A methionine on one helix of the target, a bacterial lysozyme inhibitor LprI-like N-terminal domain-containing protein, lay between two loops of the starting nanobody, in a largely helical site with both hydrophobic and charged residues. Binding was never measured, and every structure and effect described here came from computational prediction.

Target sequence: MFTASSVRSQSIPKIDCNNAQTQSAMNICAAQQARTAELKLNLVYQRAISKFKGTPNEKQLVTAQRAWIQFRDASCTFERDRFKGGTIAPLMYSSCLTELTQQRTQALQRYLSE

Starting nanobody sequence: QVQLVESGGGLVQAEGSLRLSCLVSGDVPIIVIMGWYRQAPGKQREFVARIIGDDYIEYADSVRGRFTISKDNSKKTLYLQMGSLQPEDTAVYYCRLRSGGTYWGQGTQVTVSS

Predicted structure:
Amino acid sequence: MFTASSVRSQSIPKIDCNNAQTQSAMNICAAQQARTAELKLNLVYQRAISKFKGTPNEKQLVTAQRAWIQFRDASCTFERDRFKGGTIAPLMYSSCLTELTQQRTQALQRYLSE
Amino acid sequence: QVQLVESGGGLVQAEGSLRLSCLVSGDVPIIVIMGWYRQAPGKQREFVARIIGDDYIEYADSVRGRFTISKDNSKKTLYLQMGSLQPEDTAVYYCRLRSGGTYWGQGTQVTVSS
Repeated sequence: MFTASSVRSQSIPKIDCNNAQTQSAMNICAAQQARTAELKLNLVYQRAISKFKGTPNEKQLVTAQRAWIQFRDASCTFERDRFKGGTIAPLMYSSCLTELTQQRTQALQRYLSE
Repeated sequence: QVQLVESGGGLVQAEGSLRLSCLVSGDVPIIVIMGWYRQAPGKQREFVARIIGDDYIEYADSVRGRFTISKDNSKKTLYLQMGSLQPEDTAVYYCRLRSGGTYWGQGTQVTVSS
């Protein structure tokens, strides 16, 4: 006699990103790394915008950032799609996002130390 | 601080074998790509082999079938088993790591004599 399971409760175990050893764990951790890089960029970008507030450079920086976002997204889609259909595609996408986002953060930080 | 330490190079006769190792030390959040490159005297550094993610492997055409790349995630060590070595394989072999950025080892010399 089979009894149906009642309500199933799932807990998602924490991933140790210092020791990610499966493709799934690597993909999750790379996505977290990309989100962390984006948060830092957003903080640096807001500081840069504030520095140029009230000048024509404020609007120019907004325009440059929007163009950069389009560049980032297109570039990383290209990198991902080289592995389309494979389980490493999300890893390549997230890694590309992290790398380009960190480079942009560094570029913006130079304005803050001028 | 990330460090890459290559070992296992040396002098070997043609048709011989060597095994290179690359130990990754330091706080490395997520390792996306681990690979081997080589640079012969007077030539540009060239790709040899890499592992992307957990187990996606690529080889340069010049080494396919003769070299085998592998890794041990628990030891954070990358390996290159080199067989059927020829004088044209003589080079400094470099370990390369992509993890939020790109890191290189200082290299290990491989010399193949006739």

Numbering ran sequentially along each chain, without an antibody scheme. The methionine, target Met26, was contacted by binder Ile30 in CDR1 and Asp54 in CDR2. Binder Val32, Ile52 and Tyr56 covered a hydrophobic patch of target Phe83, Ile88 and Leu91, while binder Arg98 in CDR3 paired with target Glu99. All swaps were in the binder, each set made on the best design so far.

The binder with p.Pro29Leu and p.Gly53Gln was predicted to underperform the starting design. Pro29 in CDR1 had only grazed target Cys17, Asn18 and Gln33, and Gly53 in CDR2 had lain lightly against target Gln23, Met26 and Leu91. The mutant could not be placed reliably. Proline and glycine both shape the backbone, so either swap may have disturbed a loop.

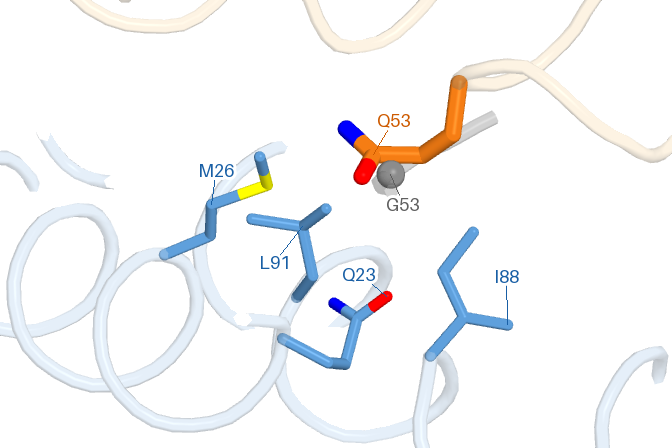
The p.Gly53Gln swap, old residue gray and new orange, with target Gln23, Met26, Ile88 and Leu91 in blue. The close-ups each come from a single predicted structure, whose polar contacts are dashed; the description keeps to bonds found in a majority of the models.

Predicted binding strength for the p.Ile52Leu and p.Gly53Arg mutant was far lower than for the starting design. Ile52 had rested on target Phe83 and Ile88, and no dependable pose remained. Leucine preserved hydrophobicity but branched differently, while arginine brought bulk and charge to a mostly nonpolar spot.

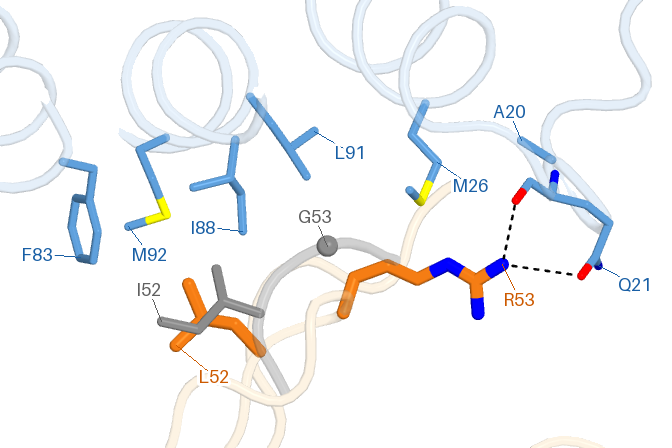
The p.Ile52Leu and p.Gly53Arg swaps with target Met26, Phe83, Ile88 and Leu91.

With p.Val32Thr, p.Asp54Glu, p.Tyr56Pro and p.Arg98Thr, the modelled interface was much poorer than the starting one. The original residues had touched target Leu91 and Ser95, Gln23 and Met26, Phe83 and Ile88, and Ser95 and Glu99, respectively. The mutant had no trustworthy placement, perhaps because it lost an aromatic ring and a salt-bridging charge at once.

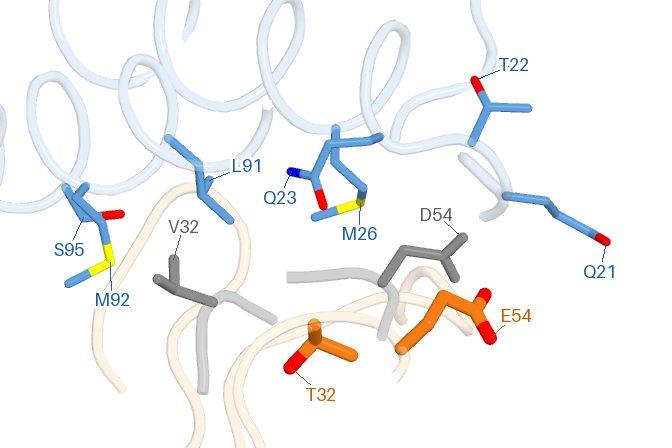
The p.Val32Thr and p.Asp54Glu swaps with target Gln23, Met26, Leu91 and Ser95.

For p.Glu58Thr with p.Gly100Tyr, the prediction was sharply reduced binding. Glu58 in CDR2 had merely brushed target Phe83, and Gly100 in CDR3 had skimmed target Gln33, Thr98, Glu99 and Gln102. Such light contacts did not explain why the pose became uncertain.

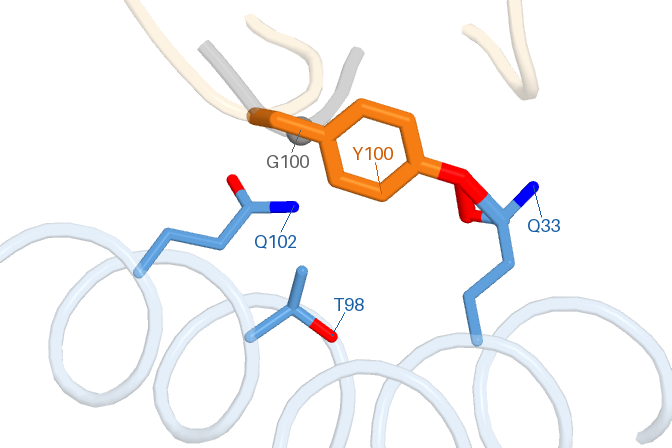
The p.Gly100Tyr swap with target Gln33, Thr98 and Gln102.

Combining p.Ile52Val, p.Asp54Glu, p.Glu58Gly and p.Gly100Tyr gave a large predicted setback, again without a settled pose. Valine offered less surface than Ile52 had presented to target Phe83 and Ile88, and glutamate lengthened the acidic side chain beside target Gln23 and Met26. Both this mutant and the previous one replaced Glu58 and introduced Tyr100, so those effects remained entangled.

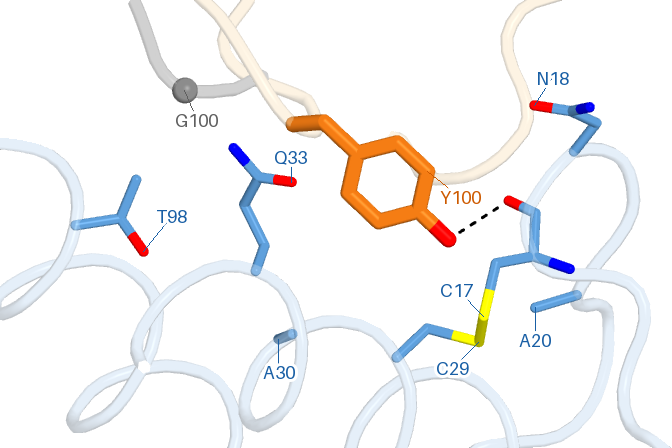
The p.Gly100Tyr swap with target Cys29, Ala30, Gln33 and Thr98.

Modelled binding after p.Tyr56Arg and p.Arg98Pro was much weaker. Tyr56 had lain on target Phe83 and Ile88, and Arg98 had formed a hydrogen bond to target Ser95 and a salt bridge to Glu99. No convincing complex emerged. Arginine was probably ill suited to the hydrophobic patch, and proline could replace neither polar interaction.

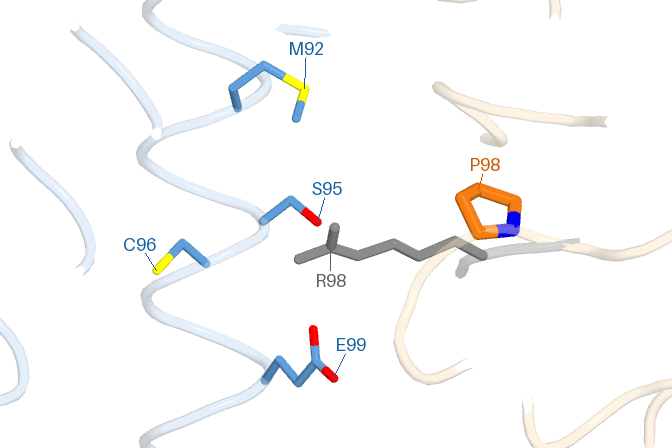
The p.Arg98Pro swap, overlaid on the earlier design's pose, with target Met92, Ser95 and Glu99.

The binder with p.Asp54Ala and p.Arg98Lys was predicted to outbind the starting design. Ala54 kept the backbone hydrogen bond to target Gln23 and the packing against Gln23 and Met26, none of which evidently required a carboxylate. Lys98 retained the salt bridge to target Glu99 but gave up the hydrogen bond to Ser95. Removing a charge beside the methionine may have eased burial, although neither swap was tested alone. Both were carried forward in the new best design so far.

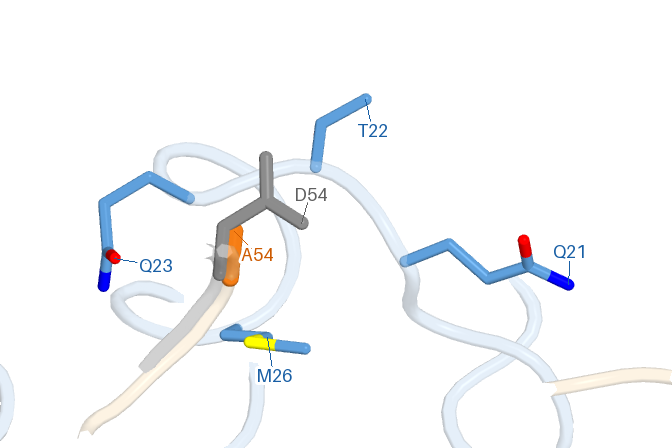
The p.Asp54Ala swap with target Gln21, Thr22, Gln23 and Met26.

Computed binding strength for the p.Val32Ala and p.Gly100His mutant fell far below that of the best design so far. Ala32 still touched target Leu91 but no longer Ser95, and His100 leaned on target Glu99. The binder shifted, gaining contacts with target Ala20, Thr22 and Gln33, while binder Ile52 and Tyr56 left target Phe83 and binder Ala54 left Met26. The new contacts apparently did not compensate for the lost hydrophobic packing.

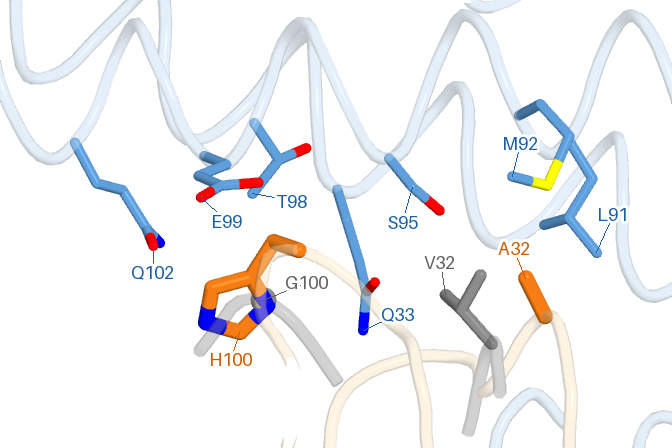
The p.Val32Ala and p.Gly100His swaps with target Leu91, Ser95, Thr98 and Glu99.

The predicted interface with p.Ala54Phe and p.Lys98Thr was worse than that of the best design so far. Phe54 preserved the alanine's contacts and added target Gln21, which binder framework residue Asn73 ceased to touch. Thr98, short and neutral, only brushed target Ser95. The lost salt bridge to target Glu99 was a plausible cause, though the new ring may also have contributed.

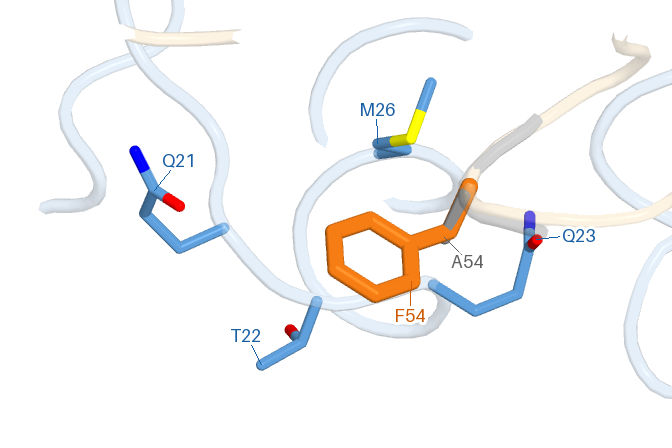
The p.Ala54Phe swap with target Gln21, Thr22, Gln23 and Met26.

Together, p.Val32Gln and p.Gly53Ile were predicted to reduce binding greatly. The binder's position on the target became indeterminate. Glutamine put a longer, polar group where valine had met target Leu91 and Ser95, and the branched isoleucine may have crowded the glycine's place near target Met26.

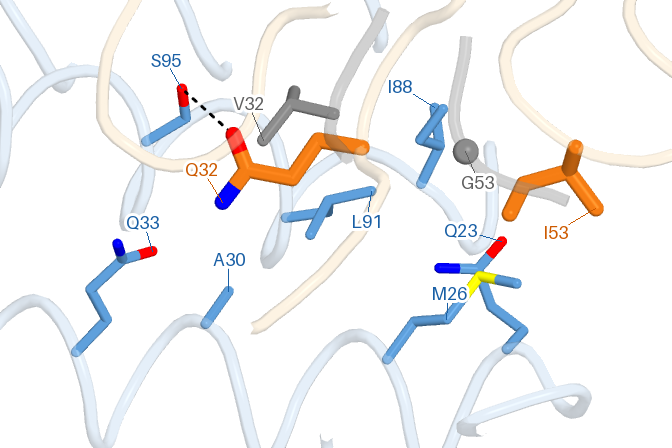
The p.Val32Gln and p.Gly53Ile swaps with target Gln23, Met26, Leu91 and Ser95.

The pair p.Ile30Met and p.Gly100Trp amounted to a predicted improvement. In the best design so far, Ile30 had touched target Cys29 and Ala30, whereas the longer, flexible Met30 reached target Ala20, Met26 and Ala30. Trp100 turned the glycine's glancing approach into packing against target Ala30, Gln33 and Thr98, although binder Val32 lost target Ser95. The two side chains met the same target helix and probably buried more of it. Both swaps were kept, with their separate contributions unresolved.

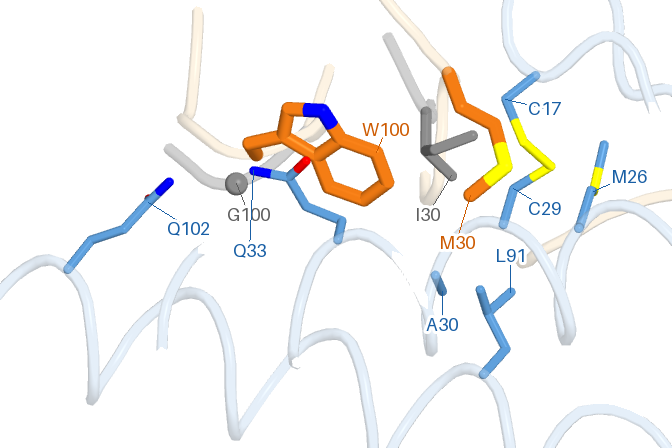
The p.Ile30Met and p.Gly100Trp swaps with target Met26, Cys29, Ala30 and Gln33.

Predicted binding after p.Ile31Val, p.Met34Trp, p.Tyr56His and p.Thr102Val was stronger. Val31 grazed target Met26 as isoleucine had, and binder positions 34 and 102 made no persistent target contact before or after. The smaller His56 held target Ile88 but released Phe83, while binder Met30 gained target Cys29. These contacts scarcely accounted for the gain, which may have reflected altered support of the loops. All four swaps entered the best design so far.

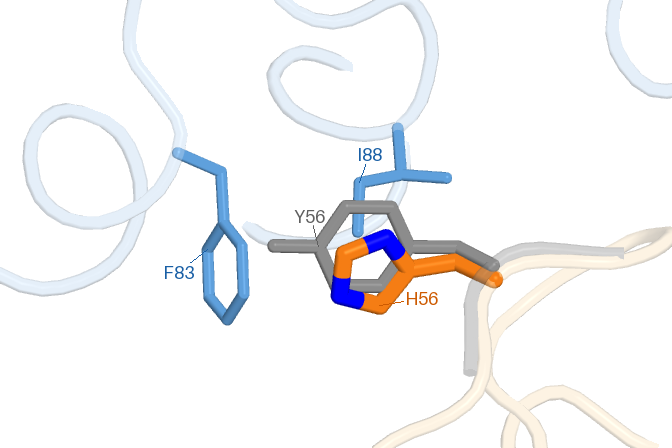
The p.Tyr56His swap with target Phe83 and Ile88.

The binder with p.Gly53Asn and p.Glu58Tyr was expected to underperform the best design so far by a wide margin. Both original residues had made only faint contact, Gly53 with target Gln23, Met26 and Leu91 and Glu58 with target Phe83, yet the mutant found no reliable orientation. Position 53 may have lacked room for a side chain or needed the backbone angles of glycine.

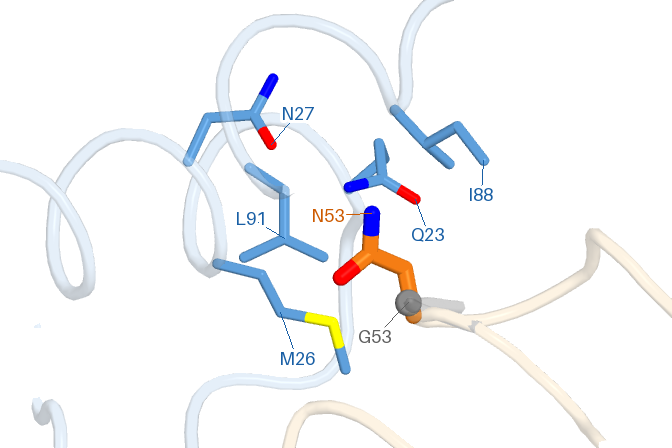
The p.Gly53Asn swap, overlaid on the earlier design's pose, with target Gln23, Met26 and Leu91.

With p.Met30Asn, p.Gly53Ala, p.Ala54Gly and p.Trp100Phe, computed binding strength was far lower than for the best design so far, and the complex was poorly defined. A short, polar asparagine replaced the methionine that had spanned target Ala20, Met26, Cys29 and Ala30, and a smaller ring replaced the tryptophan on target Ala30 and Gln33. Moving the CDR2 glycine along by one position may also have reshaped the loop at target Gln23.

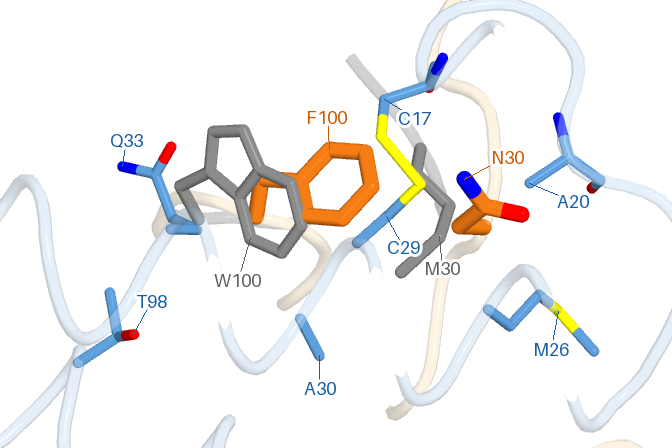
The p.Met30Asn and p.Trp100Phe swaps with target Met26, Cys29, Ala30 and Gln33.

The modelled interface for p.Val31Thr and p.Ile52Gly was much worse than that of the best design so far, with no credible pose. Val31 had been marginal to target Met26, whereas Ile52 had lain against target Phe83 and Ile88. Deleting the isoleucine side chain was therefore the likelier cause, especially as binder His56 did not cover target Phe83.

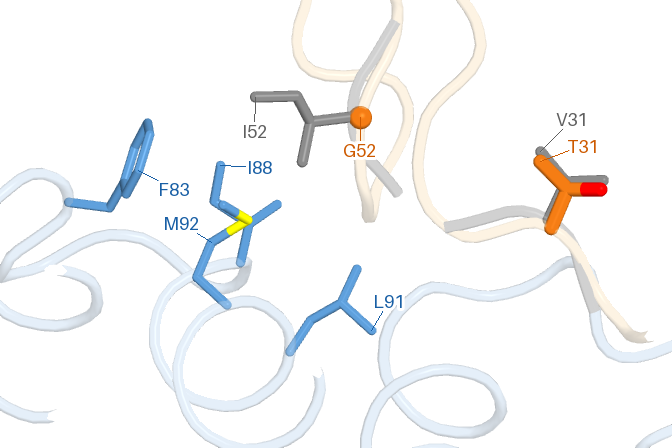
The p.Val31Thr and p.Ile52Gly swaps, overlaid on the earlier design's pose, with target Phe83, Ile88 and Leu91.

The reversions p.Met30Ile, p.Val31Ile, p.Lys98Arg and p.Trp100Gly were predicted to reduce binding substantially. Ile30 lost target Ala20 and Cys29 but gained packing and a backbone hydrogen bond at Gln33, Ile31 remained peripheral, and Gly100 only skimmed the surface. Arg98 bridged to target Glu79 as well as Glu99, and binder Arg50 no longer sat near the like-charged target Arg82. These seemingly favorable polar changes did not rescue the mutant, suggesting that packing by Met30 and Trp100 mattered more.

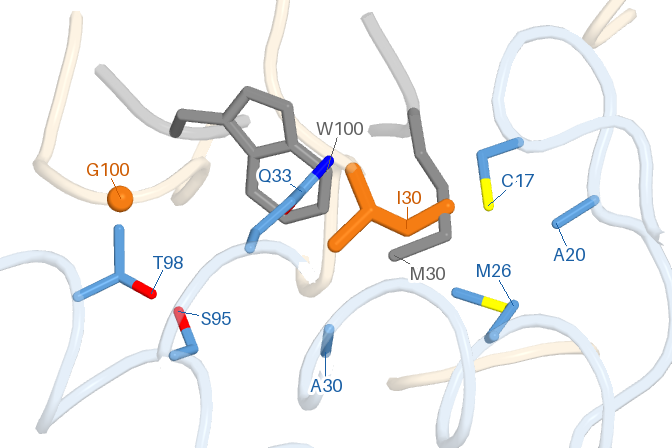
The p.Met30Ile and p.Trp100Gly swaps with target Ala20, Met26, Ala30 and Gln33.

The p.Met30Pro and p.Ala54Phe mutant was a major predicted setback. Pro30 touched only target Cys17, abandoning the methionine's contacts with Ala20, Met26, Cys29 and Ala30. Phe54 kept the backbone hydrogen bond to target Gln23 and spread over Gln21, Thr22 and Met26, but the pose moved and binder Asn73 again lost target Gln21. Extra contact at position 54 apparently could not offset the loss at position 30.

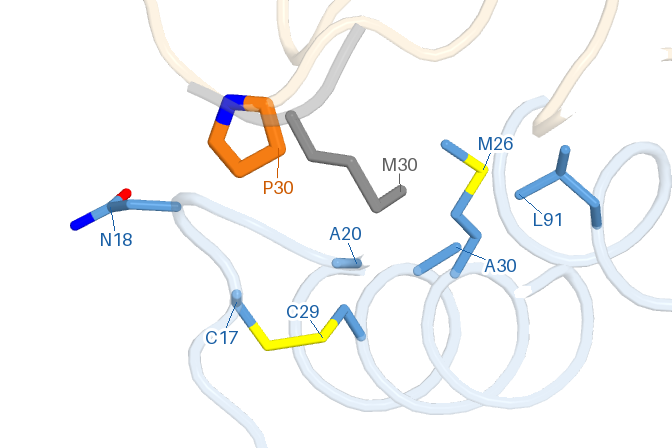
The p.Met30Pro swap with target Cys17, Ala20, Met26, Cys29 and Ala30.

The best design overall carried p.Ile30Met, p.Ile31Val, p.Met34Trp, p.Asp54Ala, p.Tyr56His, p.Arg98Lys, p.Gly100Trp and p.Thr102Val. Its predicted binding was far better than that of the starting design, although its modelled interface was only moderately confident.

Final nanobody sequence: QVQLVESGGGLVQAEGSLRLSCLVSGDVPMVVIWGWYRQAPGKQREFVARIIGADHIEYADSVRGRFTISKDNSKKTLYLQMGSLQPEDTAVYYCRLKSWGVYWGQGTQVTVSS

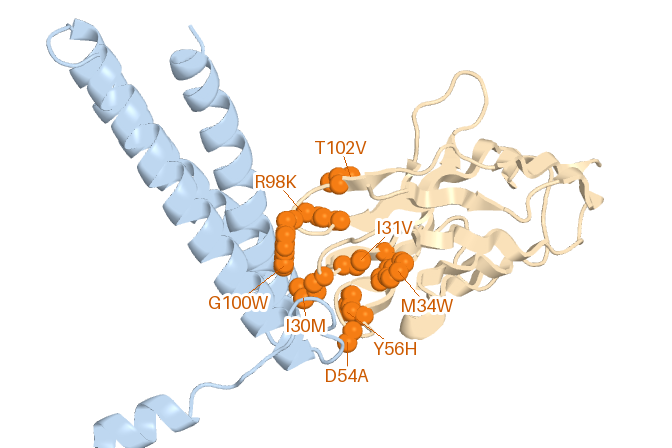
The whole final complex, with the target pale blue, the binder pale orange and side chains differing from the start as orange spheres.

Because swaps always came in groups, preferences at single positions remained inferences. The predictions favored a long, flexible hydrophobic side chain at binder position 30 over target Met26, Cys29 and Ala30, together with tryptophan at 100 against target Ala30 and Gln33; mutants with smaller aromatics at 100 fared poorly. They favored binder Val32 and Ile52 on target Leu91, Phe83 and Ile88, a ring at 56 against target Ile88, a small neutral alanine at 54 with its backbone bonded to target Gln23, and a positive charge at 98 for target Glu99. Binder Asn73 added a hydrogen bond to target Gln21, while the like-charge pairing of binder Arg50 and target Arg82 was never tested by a swap. The changes to avoid, on these predictions, were any side chain at binder position 53, replacement of Val32, Ile52 or Glu58, bulk at 54, a short polar residue or proline at 30, and loss of the charge at 98.